# A nanobody against the helical face of a Sodalis ANR regulator

The nanobody covers a mostly helical surface near the N-terminus of an ANR family transcriptional regulator from Sodalis. Methionine, isoleucine and leucines form a hydrophobic strip along one helix, with a glutamate beside it and more glutamates in the loop and helix that follow. All the structures and outcomes described here come from computational prediction, and none has been measured.

Target: MKNMKYFIEALLAKTLERNREFAEAAVQWGKAAKQAKSPHNMGWALTRKDYCKSCLRNGWMQRN

Starting nanobody: QVQLVESGGGLVQAGGSLRLSCAASGRTFGILVMGWYRQAPGKQRELVAAILSGGTTLYGDFVKGRFTISRGNAKNTVYLQMNSLSVEDTAVYYCAARQVILRLGRYSPPAIKTYWGQGTQVTVSS

Backbone model:
């Protein structure tokens, strides 16, 4: 079974992250992880979620 | 706010073809995914096909090369070409879109929106 749901949610998360919307990106990466069927995709999504949370803690820019 | 309007459904004999259309209107900036879901009576709604903003297409396993999703010249219209139809394809087909809204200033937070069309009936007779 192709994991279309994961790819769609990951695209949305990646778009938020690339635009420095880190709080919303972290939430969306969490949603992508929930759709993942493979350990590789789940691990990637959780890693990106953690990266986005780190950006928030370090005060890295949310666009104004 | 985005409105999705489907068209192209109807009755067709098994082995036949139909082309579904979906036009998005309203505030369409930030739509990253458009696609088609279907729901037959007594079944859960399932993803048929999607096209991503970069052009990547995705298909459900049951499609098996019979359907093709494409984007129109205006980019706010998507098509589903459905060939080699069988009775098992009988369902209501729904257009869907996923939109990313980015922050506009301090008090306009980002969001992800999902929109659904009203659905169009496809009936395949034997």

Numbering is sequential along each chain, with no antibody scheme applied. Initially, binder Leu32 and Val33 in CDR1, Leu47 in the framework, and Leu52 and Leu58 in CDR2 cover the strip from target Met4 to Thr15. In CDR3, Arg98 forms a salt bridge with target Glu9, Val100 and Ile112 meet target Leu12 and Leu16, and Leu102 lies against target Asn19. Binder Arg103 and Pro110 reach target Glu21 and Glu24. Each variant is compared with its parent, the best design so far.

## CDR3 and its flanks

I112V brings a large increase in predicted affinity. Binder Ile112 contacts target Leu12, Leu16 and Gln28, whereas valine, one carbon smaller, keeps only Gln28. Lost contacts do not explain a gain, though the smaller side chain may let CDR3 settle more comfortably. This variant becomes the parent.

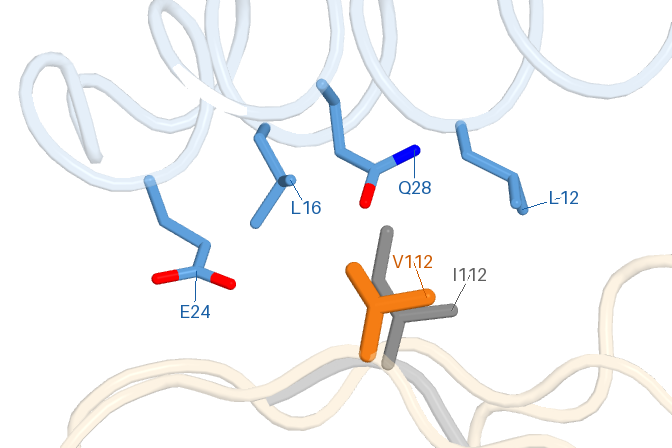
I112V with the old side chain in gray, the new one in orange, and target Leu12, Leu16, Glu24 and Gln28 in blue. Here and below, any dashes link polar atoms that lie close in one sampled model; the text goes by what most predictions agree on, which may be fewer bonds.

L102I leaves predicted affinity about the same. Isoleucine preserves the contact with target Asn19 and adds one with Glu21, so this polar edge seems to accept either branching pattern. The parent keeps leucine.

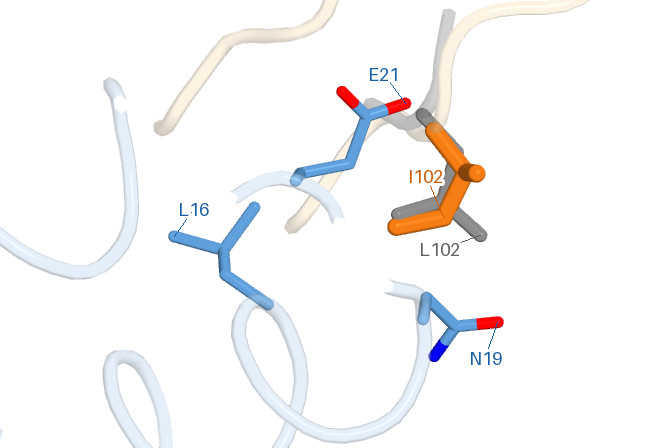
L102I beside target Leu16, Asn19 and Glu21.

A111H is expected to reduce affinity. Histidine, like alanine, only grazes target Glu24, but the neighboring binder Val112 loses its contact with target Gln28. The ring may shift this stretch of CDR3, and alanine stays.

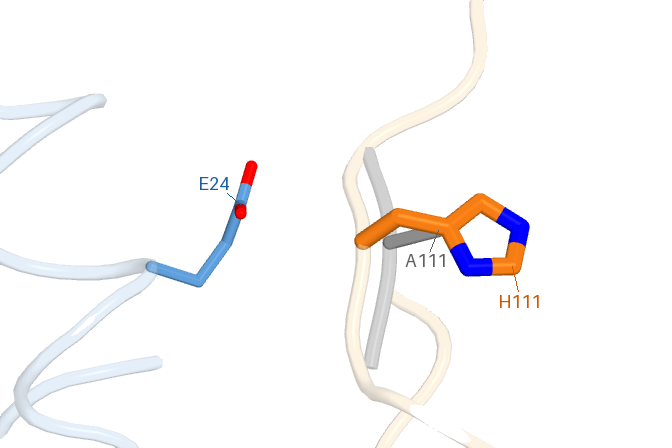
A111H beside target Glu24.

Together, F29D, G105S, S108Q and P110A are predicted to be helpful. Binder positions 29, 105 and 108 make no lasting contact before or after, and Ala110 rests against target Glu21 as proline does. Elsewhere, binder Leu102 now reaches target Arg63, and binder Arg103 hydrogen-bonds to that residue's backbone. The loop may have adjusted, but no single mutation can take the credit. All four pass into the new parent.

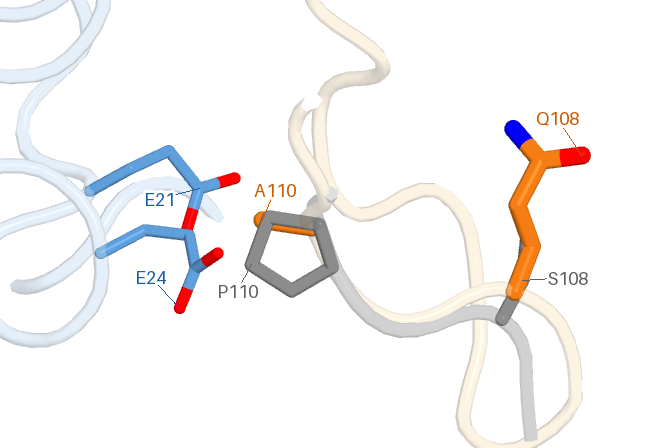
P110A and S108Q with target Glu21 and Glu24.

## CDR1 on the hydrophobic strip

With V33M, predicted affinity hardly moves. Methionine contacts target Ile8 as valine does, while binder Leu32 gains target Leu11 and binder Val112 loses target Gln28. These changes may offset each other, and the mutation is not kept.

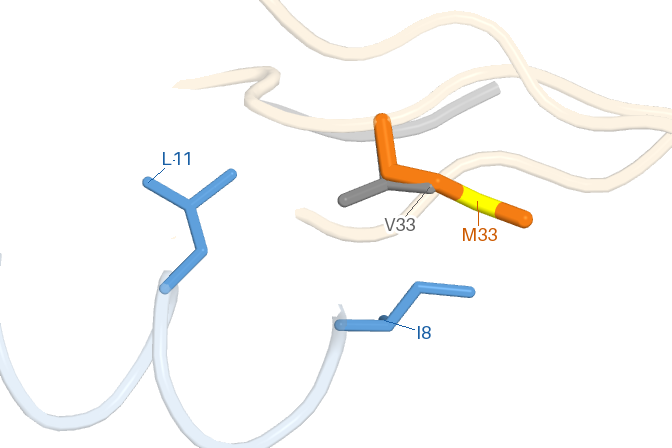
V33M beside target Ile8 and Leu11.

## Along CDR3 and across to the other loops

Q99R is predicted to be harmless but brings no gain, so the parent stands. Neither side chain holds a contact with the target. Binder Leu102 and Arg103 lose their links to target Arg63, and the salt bridge from Arg103 to target Glu21 also goes, suggesting that these interactions contribute little.

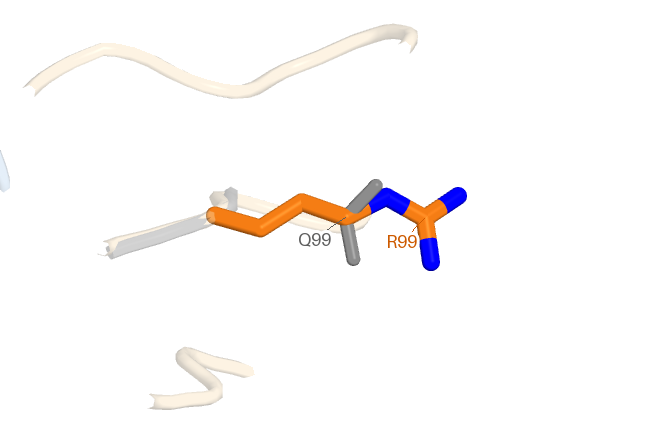
Q99R, with no target residue near enough to be drawn.

A111R has essentially no effect on predicted affinity and is not carried forward. Arginine only brushes target Glu24, without pairing with its charge, and binder Arg103 loses its salt bridge to target Glu21. Since arginine is tolerated here, size alone cannot explain the earlier cost of histidine.

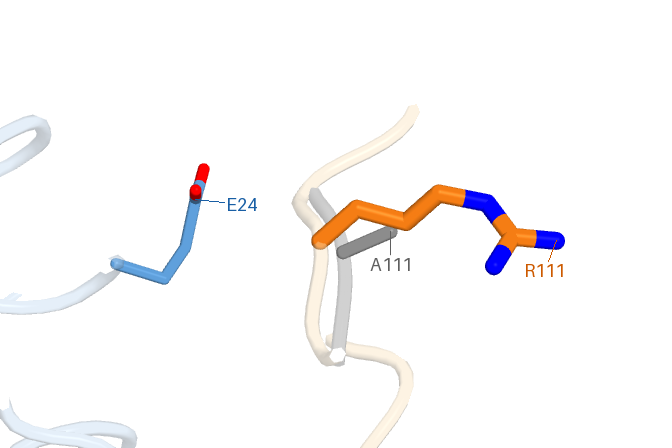
A111R beside target Glu24.

Combining V33M, A50Y, L102Y and V112Q is expected to reduce affinity sharply. In the parent, binder Val33 contacts target Ile8 and binder Ala50 skims it, while Leu102 meets target Asn19 and Arg63 and binder Val112 meets target Gln28. The variant cannot be placed reliably, so its contacts are unknown. V33M alone is neutral, which points to the other mutations or their combination, perhaps through crowding by the tyrosines. None is kept.

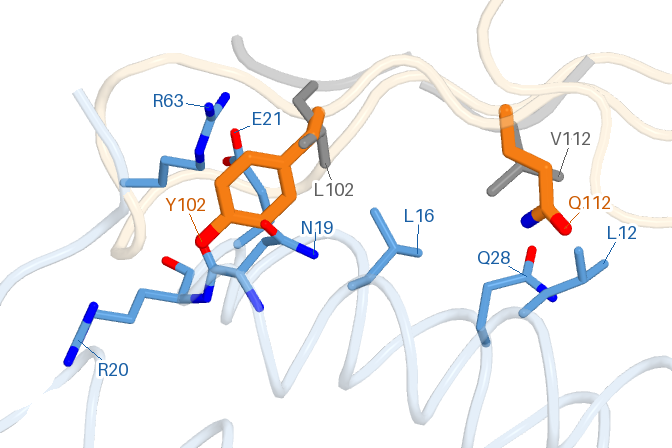
L102Y and V112Q, with the variant laid onto the parent's pose, among target Leu12, Leu16, Asn19, Arg20, Glu21, Gln28 and Arg63.

A110K causes a large decrease in predicted affinity. Lysine might seem suited to this acidic patch, yet it loses alanine's contact with target Glu21 and finds no stable replacement. Binder Ala111 gains target Glu24, but the salt bridge to target Glu21 and the links to target Arg63 disappear. Those links also disappear harmlessly with Q99R, so poor accommodation of the long side chain is the likelier cause. The parent retains Ala110.

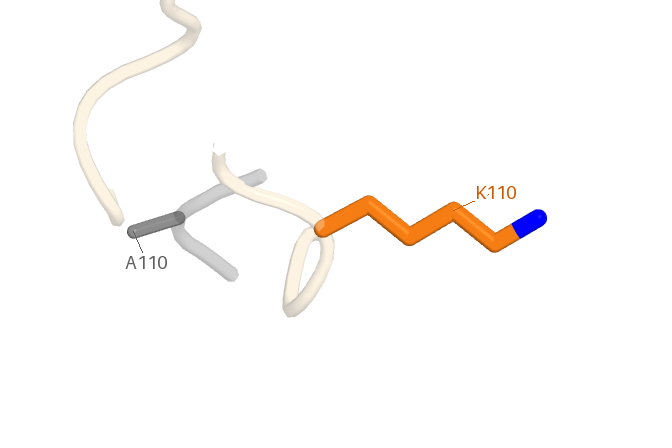
A110K, with the parent laid onto the new pose and no target residue near enough to be drawn.

The set L52M, R98L, A110Y and A111R is predicted to be very harmful and is dropped. In the parent, binder Leu52 touches target Leu11, binder Arg98 engages target Glu9 and Leu12, and the two alanines lie by target Glu21 and Glu24. The new pose is too uncertain to read. Leucine cannot form arginine's salt bridge, and tyrosine may crowd position 110, but neither effect is isolated.

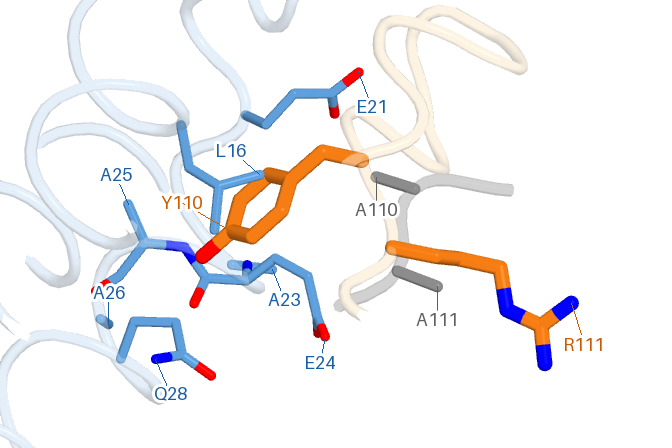
A110Y and A111R, with the variant laid onto the parent's pose, among target Leu16, Glu21, Ala23, Glu24, Ala25, Ala26 and Gln28.

## CDR3 at the target's Glu21 loop

After R103H, predicted affinity is about level with the parent's. Binder Arg103 makes a salt bridge to target Glu21 and hydrogen bonds to target Gln62 and the backbone of Arg63. Histidine gives these up and retains only the backbone hydrogen bond to Glu21, so arginine's side-chain interactions appear dispensable. The parent is unchanged.

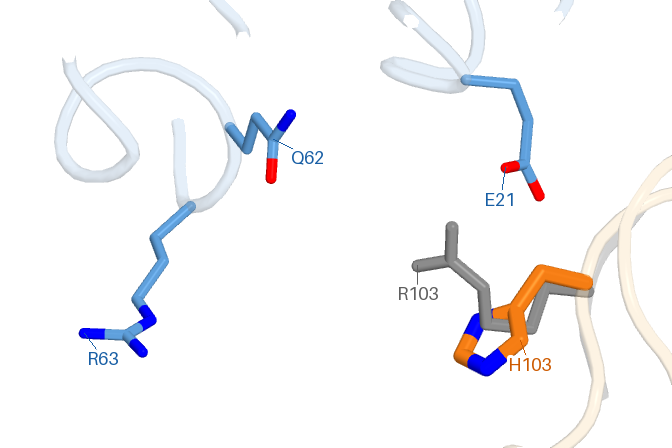
R103H with target Glu21, Gln62 and Arg63.

With R103I at the same position, predicted affinity decreases. Isoleucine keeps the backbone hydrogen bond and lies against target Glu21, but binder Val100 loses target Leu12 and binder Leu102 loses target Arg63. Given the histidine result, losing arginine's charge is an unlikely explanation. Branching close to the backbone may instead disturb the loop. Arginine stays.

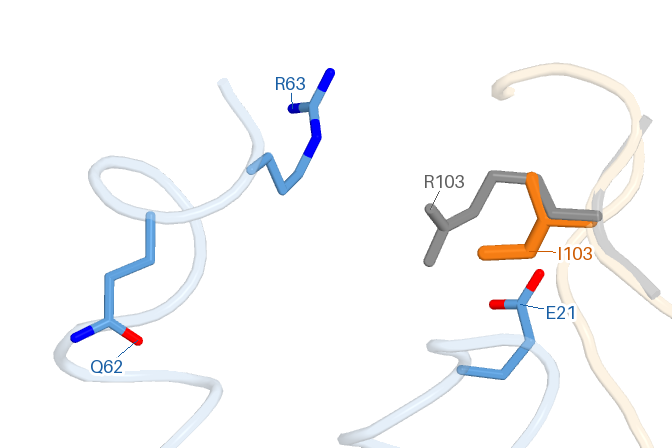
R103I with target Glu21, Gln62 and Arg63.

V100H, L102R, R103H and A111H together lower predicted affinity greatly. Binder His100 keeps target Leu16 but trades Leu12 for Glu21. Binder Arg102 leaves target Asn19 and Arg63 for a salt bridge with Glu21, while binder His103 and His111 have no stable partner.

The changes spread: binder Val33, Arg98 and Ala110 lose their packing against target Ile8, Leu12 and Glu21, respectively, while binder Leu32 gains target Leu16 and binder Leu58 gains target Phe7 and Leu11. This suggests a shifted interface for which the new charge pair does not compensate. No one mutation can be blamed, and all are discarded.

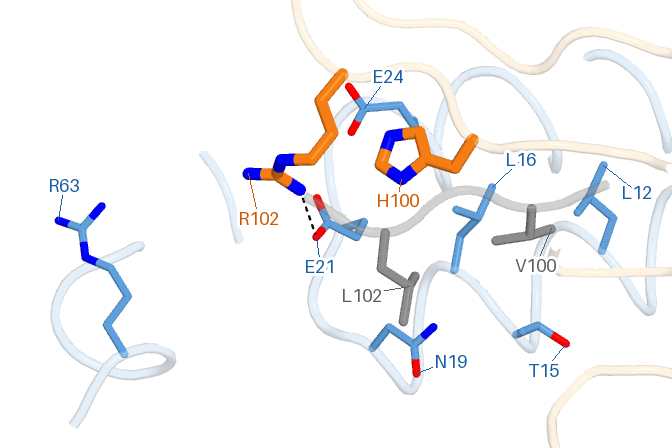
V100H and L102R with target Leu12, Thr15, Leu16, Asn19, Glu21, Glu24 and Arg63.

## CDR2 and CDR1 on the N-terminal helix

L58G is expected to enhance affinity. Binder Leu58 sits against target Met4 and Ile8, whereas glycine only skims target Met1 and Met4. In exchange, binder Ala50 and Leu52 reach target Met4, and binder Leu47 reaches target Lys5. Removing the side chain plausibly lets the helix lie closer to these neighbors. Binder Arg103 loses its salt bridge to target Glu21 and its bond to the target's Arg63 backbone, but the variant still becomes the parent.

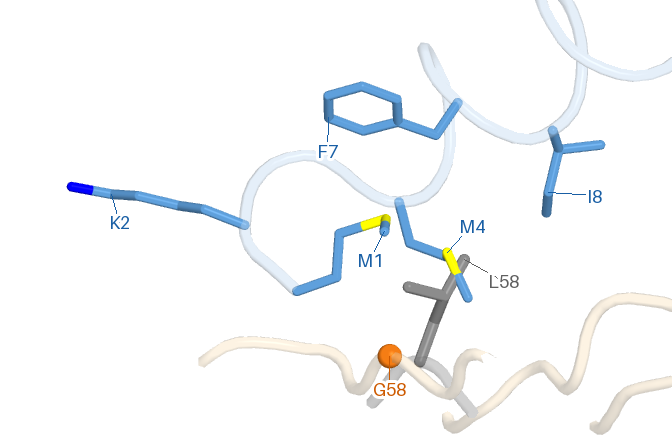
L58G with target Met1, Lys2, Met4, Phe7 and Ile8.

V33I makes no appreciable difference to predicted affinity. Isoleucine keeps target Ile8 and adds Leu11 and Leu12, and binder Val112 also gains target Leu12. The extra hydrophobic contact yields no evident benefit, so valine remains.

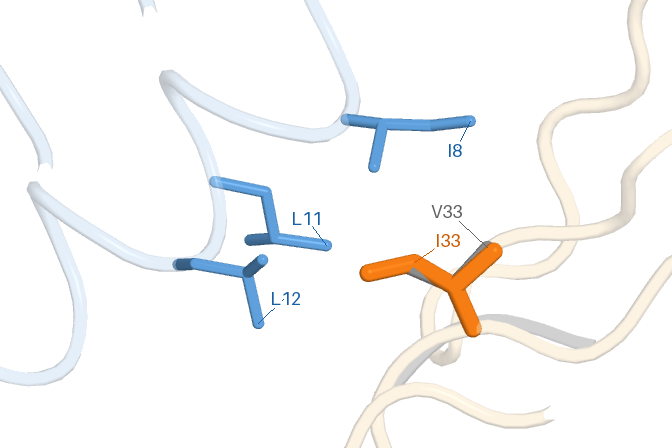
V33I beside target Ile8, Leu11 and Leu12.

G58V is predicted to be harmful. Valine makes a firmer contact with target Met4 than glycine does, but binder Ala50 and Leu52 lose that residue, and binder Leu47 loses target Lys5. These are the very contacts that appear with L58G, supporting the idea that a side chain here holds the helix away. Glycine is retained.

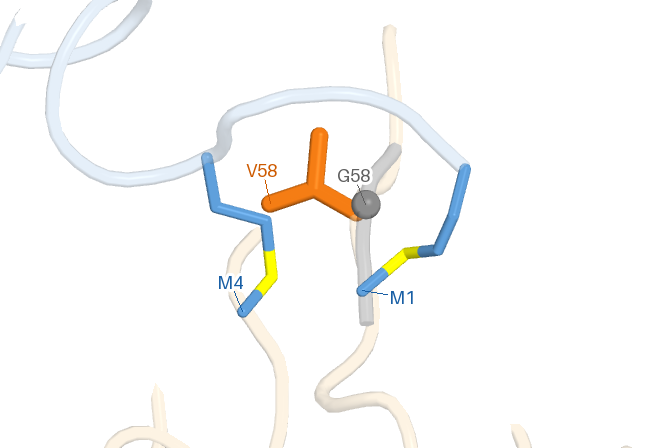
G58V beside target Met1 and Met4.

## The whole interface

The best design carries F29D, L58G, G105S, S108Q, P110A and I112V. Its predicted affinity is far higher than that of the starting nanobody, and its interface is modelled with confidence.

Final nanobody: QVQLVESGGGLVQAGGSLRLSCAASGRTDGILVMGWYRQAPGKQRELVAAILSGGTTGYGDFVKGRFTISRGNAKNTVYLQMNSLSVEDTAVYYCAARQVILRLSRYQPAAVKTYWGQGTQVTVSS

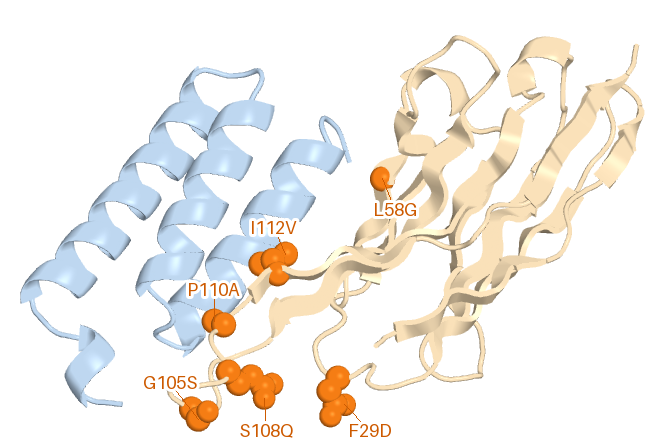
The final complex, with the target in pale blue, the binder in pale orange and the side chains that differ from the start as orange spheres.

The predictions favor a closely fitting, mostly hydrophobic cover for the target's N-terminal helix. Binder Leu47, Ala50 and Leu52 surround target Met4, with binder Thr56 against target Met1. Binder Val33, where isoleucine and methionine are also tolerated, covers target Ile8, and binder Leu32 and Val100 share target Leu12, Thr15 and Leu16. Binder Arg98 supplies a positive charge opposite target Glu9, although its contribution is never tested alone.

At the target's Asn19 and Glu21, the favored binder has leucine or isoleucine at 102, a backbone hydrogen bond from arginine or histidine at 103, and a compact residue such as alanine at 110. Elsewhere, smaller side chains can do better: glycine at 58 and valine at 112.

The predictions argue against leucine or valine at binder position 58, isoleucine at 103, lysine at 110 and histidine at 111. Adding positive charge near the target's glutamates brings no predicted gain in these variants, which suggests that this surface mainly rewards a binder that leaves it room to sit close.